# Substitutions in an antibody Fv against phosphoribosyl-AMP cyclohydrolase

The target is phosphoribosyl-AMP cyclohydrolase from Hyphomicrobiales: MSMRNDQATASSEAAIEETRDFRPRFNEAGLLPCITQDAESGDVLMMAWMNREAVDLTLATGEVHYFSRSRNSLWKKGETSGAIQKLIELRIDCDQDCLLARVAVADRARTCHTGRGDCFYRIAEATPDGLRLRMRD

The starting Fv, with heavy (H:) and light (L:) chains each numbered sequentially, is: VH: EVQLVQSGAEVKKPGSSVKVSCKASGGTFSELALSWVRQAPGQGLEWMGVINIRFDFRNYAQKFQGRVTITADESTSTAYMELSSLRSEDTAVYYCARLGVTRINLDSWGQGTLVTVSS VL: NFMLTQPHSVSESPGKTVTISCTRSSGSIDSNFLQWYQQRPGSAPTTVIYEASKRPSGVPDRFSGSIDSSSNSASLTISGLKTEDEADYYCQSLDVSKIELVFGGGTKLTVL

Here is the predicted structure of the unmutated complex.
Amino acid sequence: MSMRNDQATASSEAAIEETRDFRPRFNEAGLLPCITQDAESGDVLMMAWMNREAVDLTLATGEVHYFSRSRNSLWKKGETSGAIQKLIELRIDCDQDCLLARVAVADRARTCHTGRGDCFYRIAEATPDGLRLRMRD
Amino acid sequence: EVQLVQSGAEVKKPGSSVKVSCKASGGTFSELALSWVRQAPGQGLEWMGVINIRFDFRNYAQKFQGRVTITADESTSTAYMELSSLRSEDTAVYYCARLGVTRINLDSWGQGTLVTVSS
Amino acid sequence: NFMLTQPHSVSESPGKTVTISCTRSSGSIDSNFLQWYQQRPGSAPTTVIYEASKRPSGVPDRFSGSIDSSSNSASLTISGLKTEDEADYYCQSLDVSKIELVFGGGTKLTVL
């Protein structure tokens, strides 16, 4: 089932959780988090930020664009490395303040700048000395 | 390789509308983003708008907002551009063009459709 | 809102080199969103440069592109000019805030 919602039903007074209107709630910096998921495997690949322009450019092109606060600029994932994230489906969470981008990626090993197939490669573990990180692989 | 074939030339009266078609072949239609660009006689290129077909995302140049509608019919692999309230200044060749996979370049163009607006 | 300004016309002899400029009026010129198109009379445009300096397959390497940040401009350079290079040339960029493609006014290249 496509994420595109072709039903323009008149649920105009519905709460944010029930409306069919796309009303993303950007934070005070004009940003919205986007979790990016491999559409085939279901694995979460990374999380980054989008402003309105990044969302619109992603939808216009079908290729995921993010906003970098440190560079104050748009960037397309993989434009340097060749690991372009082709958008398959865009979802939004219940109160519309987080996006889920389901993508196809040709070279998954270049998803993370560390050379890993996703950015969540460390596991937090309880130890007698407190919380520590373990590499997942 | 995507190929774009447009409908034939049209002669229209001021105040009417025109609907130009653009049939795509050689690719997966639902994965295309298509722009419309016009060129008045002896003039430069002017971007009108875009549709991303999978997401039904449409964006129009401010100049044409309210007069242009871009649509797509997946069953026929055909996109359409309709321009309403025509006036003589709308006489132009109208192109459809594919928005490429990199950097918003228009990398495949239809042959163009001449629309002449005269009384 | 920004404009892309090109010279109306340029001319040069076969075998020589010509450069066509494209100056952005406001905001910084962005190599990620800078294309050049060639349009021969009676034909649709074709891409000769994308991303400011890259050539599509089939475009000869005598076509090159560059950015000059200090003048906020892009240039298309054609060396070893051939009579077949006689055409109109357009630069194109993106107004990111509006997601609108912006074309330069076009340059007629005449090869004498």

All structures and outcomes here are computed predictions, not assay measurements.

## Design 1: H:p.Phe57Ile/L:p.Val96Arg

This pair is predicted to hurt binding badly. In the starting Fv, our first reference, H:Phe57 lies against target Asp56, Leu59 and Ala60 on a helix, while L:Val96 meets target Glu53 and Leu74. The variant has no reliable bound structure. Losing the flat ring or crowding in an arginine could each be responsible, and neither substitution is kept.

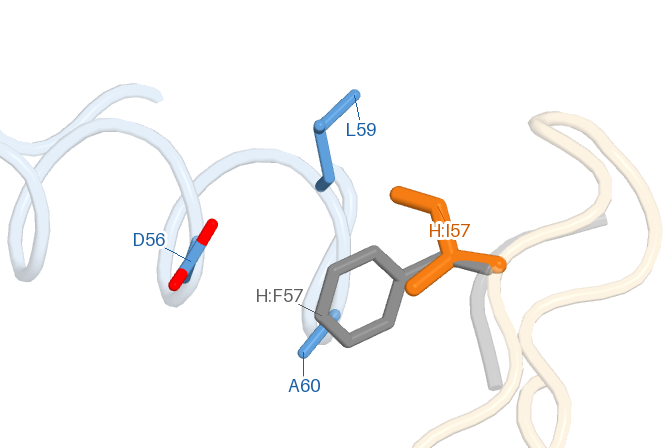
H:p.Phe57Ile is overlaid on the reference pose, with the old side chain gray, the new one orange, and target Asp56, Leu59 and Ala60 blue. These views use one predicted model apiece and draw its polar contacts as dashes; only those that persist from model to model count as bonds in the text.

## Design 2: H:p.Phe57Trp/L:p.Ile99Lys

The prediction here is strongly affinity-reducing, and the reference stands. Tryptophan keeps an aromatic ring at H:57 but adds bulk. Lysine puts a charge where L:Ile99 rests on target Asp56 and Leu57. Either could disturb the fit against the helix, though the variant cannot be placed well enough to tell.

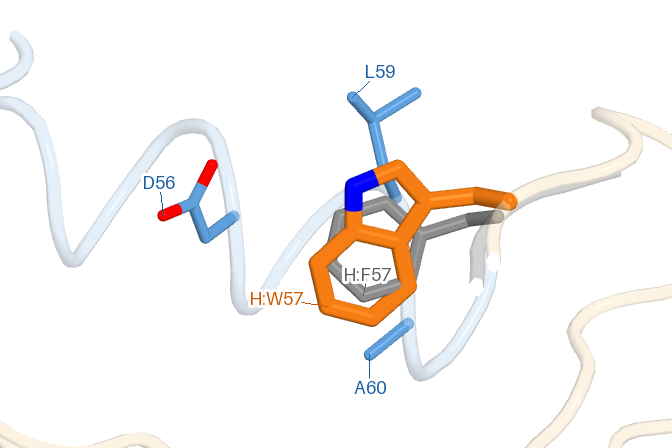
H:p.Phe57Trp is overlaid on the reference pose beside target Asp56, Leu59 and Ala60.

## Design 3: H:p.Ala33Leu/H:p.Phe57Leu/H:p.Arg103His

Let's take these three together: they greatly weaken modelled binding and are dropped. H:Ala33 only grazes target Ala60, and there may be no room for leucine. H:57 again loses its ring, and histidine is unlikely to maintain the salt bridge from H:Arg103 to target Glu79. Without a trustworthy complex, these remain possibilities.

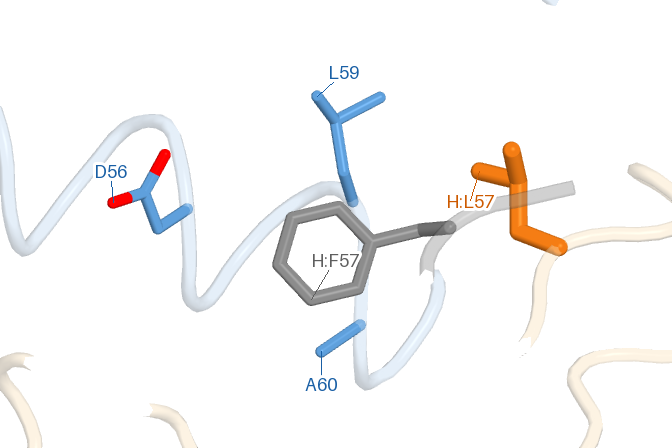
H:p.Phe57Leu is shown with target Asp56, Leu59 and Ala60.

## Design 4: H:p.Phe55Tyr/H:p.Ile104Thr/L:p.Ile99Thr

This mutant is expected to bind far less avidly than the reference, which stays. H:Phe55 sits against target Leu59, Leu87 and Ile88, H:Ile104 against target Leu57 and Thr61, and L:Ile99 also covers target Leu57. Each substitution brings a hydroxyl to a largely nonpolar contact, which may be why no convincing binding mode emerges.

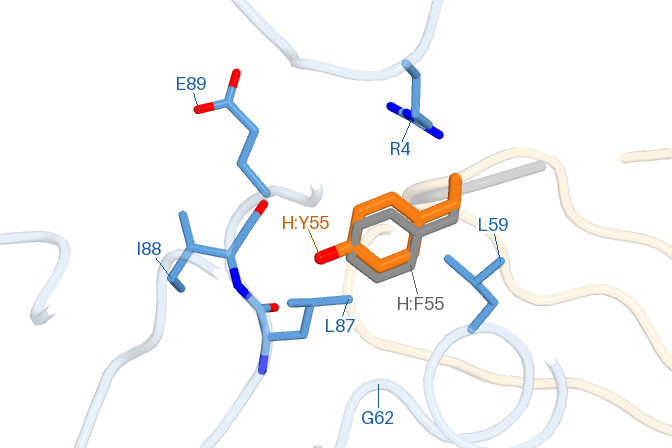
H:p.Phe55Tyr is overlaid on the reference pose among target Arg4, Leu59, Gly62, Leu87, Ile88 and Glu89.

## Design 5: H:p.Phe55Tyr/L:p.Ile99Tyr

Predicted binding after these substitutions is much weaker, so neither is kept. H:Ile104 is intact this time, yet the Fv's position is still uncertain. The hydroxyl at H:55 may be costly to bury against the target's aliphatic side chains, or tyrosine may be too large to replace L:Ile99.

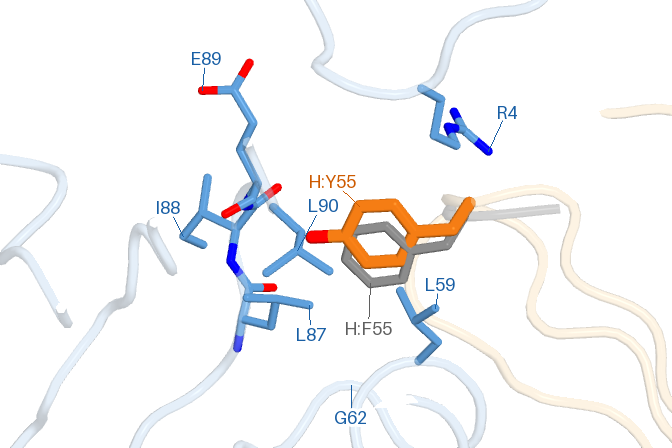
H:p.Phe55Tyr is overlaid on the reference pose among target Arg4, Leu59, Gly62, Leu87, Ile88, Glu89 and Leu90.

## Design 6: H:p.Arg54Tyr/H:p.Phe55Tyr

These neighbouring substitutions severely hurt computed binding and are set aside. H:Arg54 only brushes target Leu87 and Ile88 in the reference, and the variant gives no dependable contacts. H:Tyr55 has now fared badly with three different sets of partners, which makes it a suspect, although it is not tested alone.

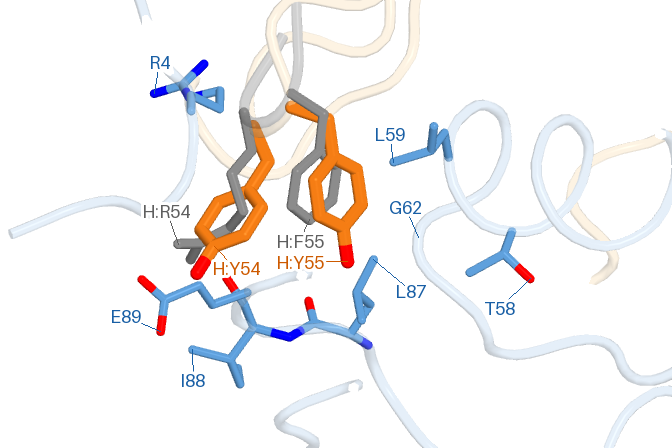
H:p.Arg54Tyr/H:p.Phe55Tyr is overlaid on the reference pose near target residues including Leu59, Leu87 and Ile88.

## Design 7: H:p.Phe57Tyr/L:p.Ser97Asp

This pair is predicted to be affinity-enhancing and becomes the reference. H:Tyr57 preserves the ring's contacts with target Asp56, Leu59 and Ala60, and a hydroxyl plausibly suits this partly polar site. L:Ser97 hardly reaches target Glu53, and aspartate now places a like charge near it. That would ordinarily be unfavourable, so the contacts do not explain the gain.

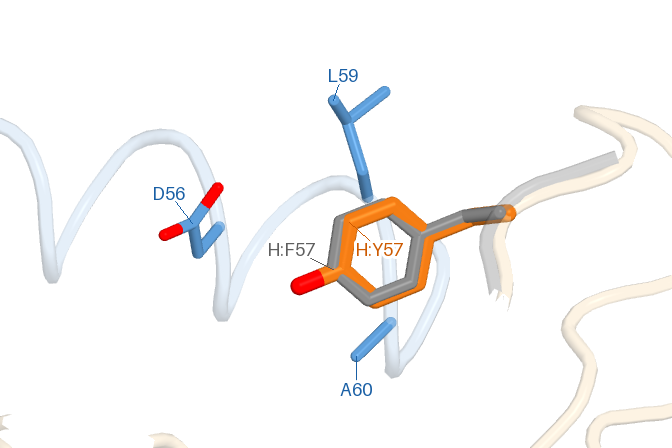
H:p.Phe57Tyr is shown with target Asp56, Leu59 and Ala60.

## Design 8: H:p.Val101Ile/H:p.Thr102Ser

Consider these two CDR-H3 substitutions: they leave predicted binding about the same and are not carried forward. H:Val101 leans on target Glu63, whereas isoleucine only skims target Glu63, Lys76 and Ile84. H:Thr102 contacts target Ile84 and makes backbone hydrogen bonds to Glu63 and Lys76, while serine retains just a light touch on the latter two. The loop seems to tolerate some loosening.

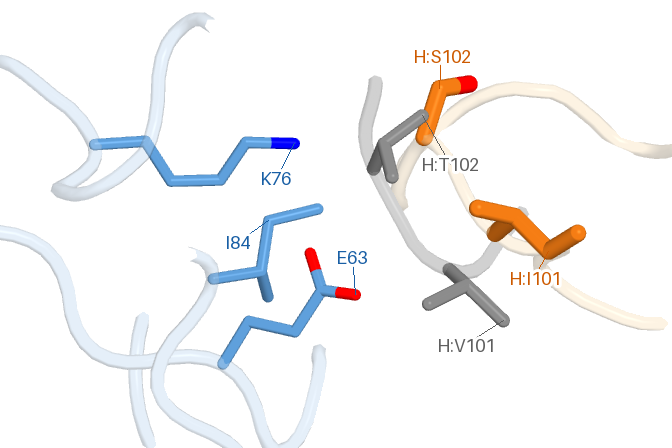
H:p.Val101Ile/H:p.Thr102Ser is shown with target Glu63, Lys76 and Ile84.

## Design 9: H:p.Phe55Tyr/L:p.Ile99Tyr

This mutant, repeating design 5 on the newer background, is expected to bind far less avidly than the reference and is discarded. Once more the complex is poorly defined. The substitutions from design 7 apparently cannot compensate for altering these two nonpolar side chains.

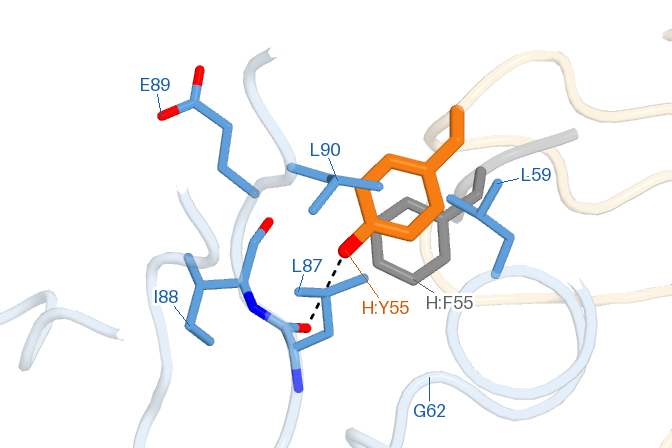
H:p.Phe55Tyr is shown with target Leu59, Gly62, Leu87, Ile88, Glu89 and Leu90.

## Design 10: H:p.Phe55Val/H:p.Leu99Val

Modelled binding after this pair is much weaker, and the reference holds. Valine probably cannot span target Leu59, Leu87 and Ile88 as H:Phe55 does. It also shortens H:Leu99, which rests on target Thr61. Lost packing is a reasonable inference, though there is no reliable structure to confirm it.

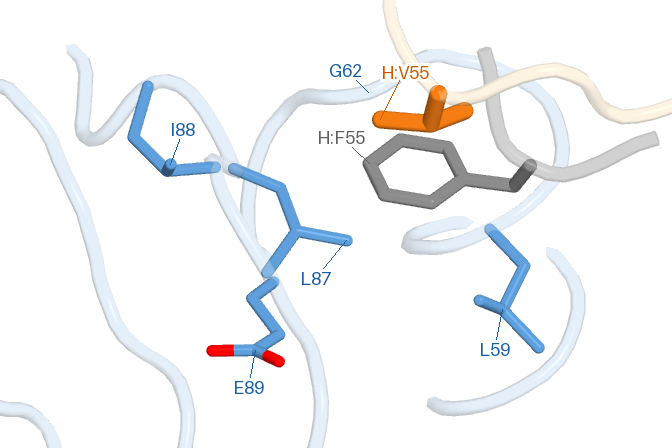
H:p.Phe55Val is shown with target Leu59, Gly62, Leu87, Ile88 and Glu89.

## Design 11: H:p.Phe55Gln/H:p.Leu99Thr

These substitutions sharply hurt predicted binding and are dropped. The same two positions now become both smaller and more polar, and the Fv finds no well-defined seat. Glutamine would seem a poor partner for the target's leucines and isoleucine, but its effect cannot be separated from the threonine's.

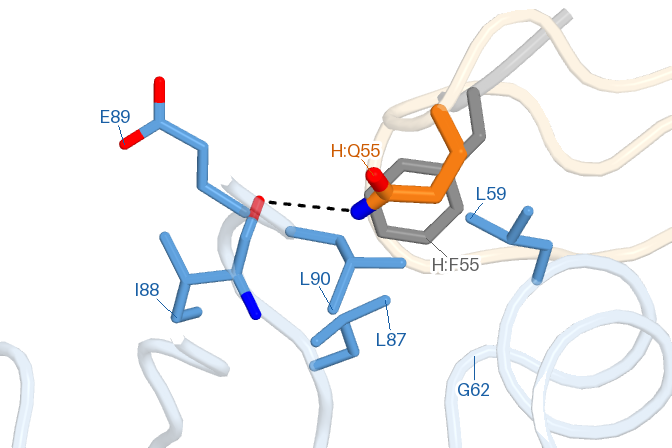
H:p.Phe55Gln is shown with target Leu59, Gly62, Leu87, Ile88, Glu89 and Leu90.

## Design 12: H:p.Arg54Lys/H:p.Tyr57Arg

The computed effect is strongly affinity-reducing, leaving the reference unchanged. Lysine conserves the charge at H:54, a marginal contact with target Leu87 and Ile88. Arginine at H:57 could in principle pair with target Asp56, but gives up the ring covering Leu59 and Ala60. That seems the likelier cost, although the new contacts are unresolved.

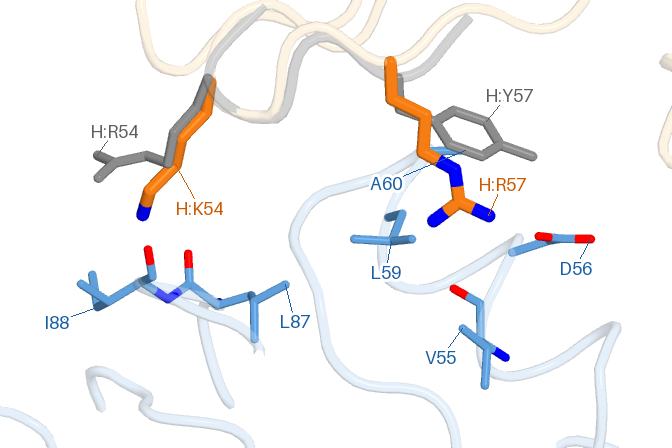
H:p.Arg54Lys/H:p.Tyr57Arg is overlaid on the reference pose with target Val55, Asp56, Leu59, Ala60, Leu87 and Ile88.

## Design 13: H:p.Asn59Leu/H:p.Arg103Ser

Let's look at this pair: it helps predicted binding and becomes the reference. H:Asn59 has no consistent target contact, whereas leucine settles against target Asp56 and Ala60. In the outgoing reference, H:Arg103 no longer bridges to target Glu79 but remains near target Lys76, so serine, which lightly touches Glu63 and Lys76, may relieve repulsion.

Elsewhere, H:Arg54 gains a hydrogen bond to the backbone of target Ile88, and H:Tyr57 gains one to target Asp56. The like-charge approaches of L:Glu51 to target Glu79 and L:Asp97 to target Glu53 disappear, as does the packing of H:Ile104 against target Leu57. Neither substitution can take sole credit.

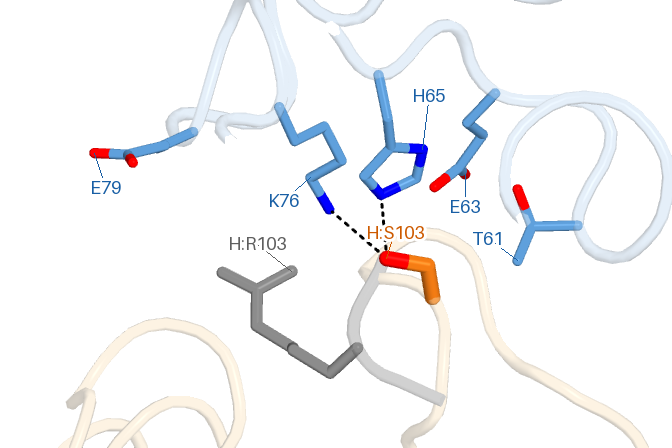
H:p.Arg103Ser is shown with target Thr61, Glu63, His65, Lys76 and Glu79.

## Design 14: H:p.Arg54Lys/H:p.Thr102Ser/L:p.Val96Thr

This mutant is expected to bind more avidly than the reference, and all three substitutions are kept. H:Lys54 retains the hydrogen bond to the backbone of target Ile88, though not arginine's packing there. L:Thr96 meets target Leu74 as valine does. H:Ser102 adds a backbone hydrogen bond to target Glu63 alongside the existing one to Lys76. That may help, but the same serine lacks both bonds in design 8, so context appears to matter.

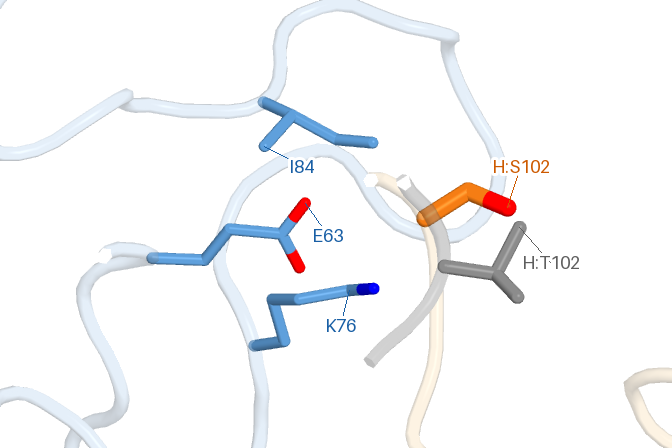
H:p.Thr102Ser is shown with target Glu63, Lys76 and Ile84.

## The resulting Fv

Design 14, which also carries the substitutions of designs 7 and 13, is the best overall and is predicted to bind far better than the start. Its modelled interface is moderately confident.

Its sequence is: VH: EVQLVQSGAEVKKPGSSVKVSCKASGGTFSELALSWVRQAPGQGLEWMGVINIKFDYRLYAQKFQGRVTITADESTSTAYMELSSLRSEDTAVYYCARLGVSSINLDSWGQGTLVTVSS VL: NFMLTQPHSVSESPGKTVTISCTRSSGSIDSNFLQWYQQRPGSAPTTVIYEASKRPSGVPDRFSGSIDSSSNSASLTISGLKTEDEADYYCQSLDTDKIELVFGGGTKLTVL

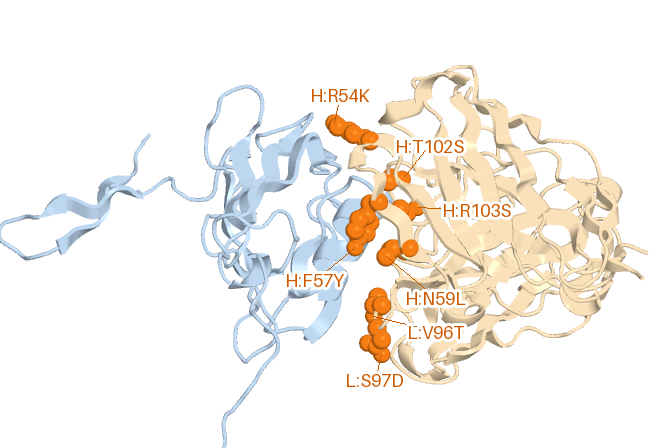
The whole final complex shows the target in pale blue, the Fv in pale orange, and side chains that differ from the start as orange spheres.

## What this target wants from a binder

The predictions favour aromatic and aliphatic cover for the target helix from Glu53 to Thr61 and the nearby strand. CDR-H2 supplies much of it: phenylalanine at H:55 against target Leu59, Leu87 and Ile88, tyrosine at H:57 over target Asp56, Leu59 and Ala60, and leucine at H:59 alongside. H:Leu99 covers target Thr61, while L:Phe33, L:Leu94 and L:Ile99 gather around target Leu57.

Around this core, the models favour matched polar groups. H:Asn52 hydrogen-bonds to the target backbone at Leu59 and Ala60, H:Lys54 at Ile88, and L:Lys54 at Glu79. H:Glu31 and L:Glu51 form salt bridges with target Lys86 and Lys76, respectively. Small, neutral side chains at H:102 and H:103 appear to suit the region around target Glu63 and Lys76.

The predictions argue against replacing H:Phe55, even with tyrosine, and against aliphatic, charged or bulkier residues at H:57. They also disfavour shortening H:Leu99 or giving L:99 a polar or charged side chain. Because every design changes several residues at once, these preferences are inferred from recurring patterns.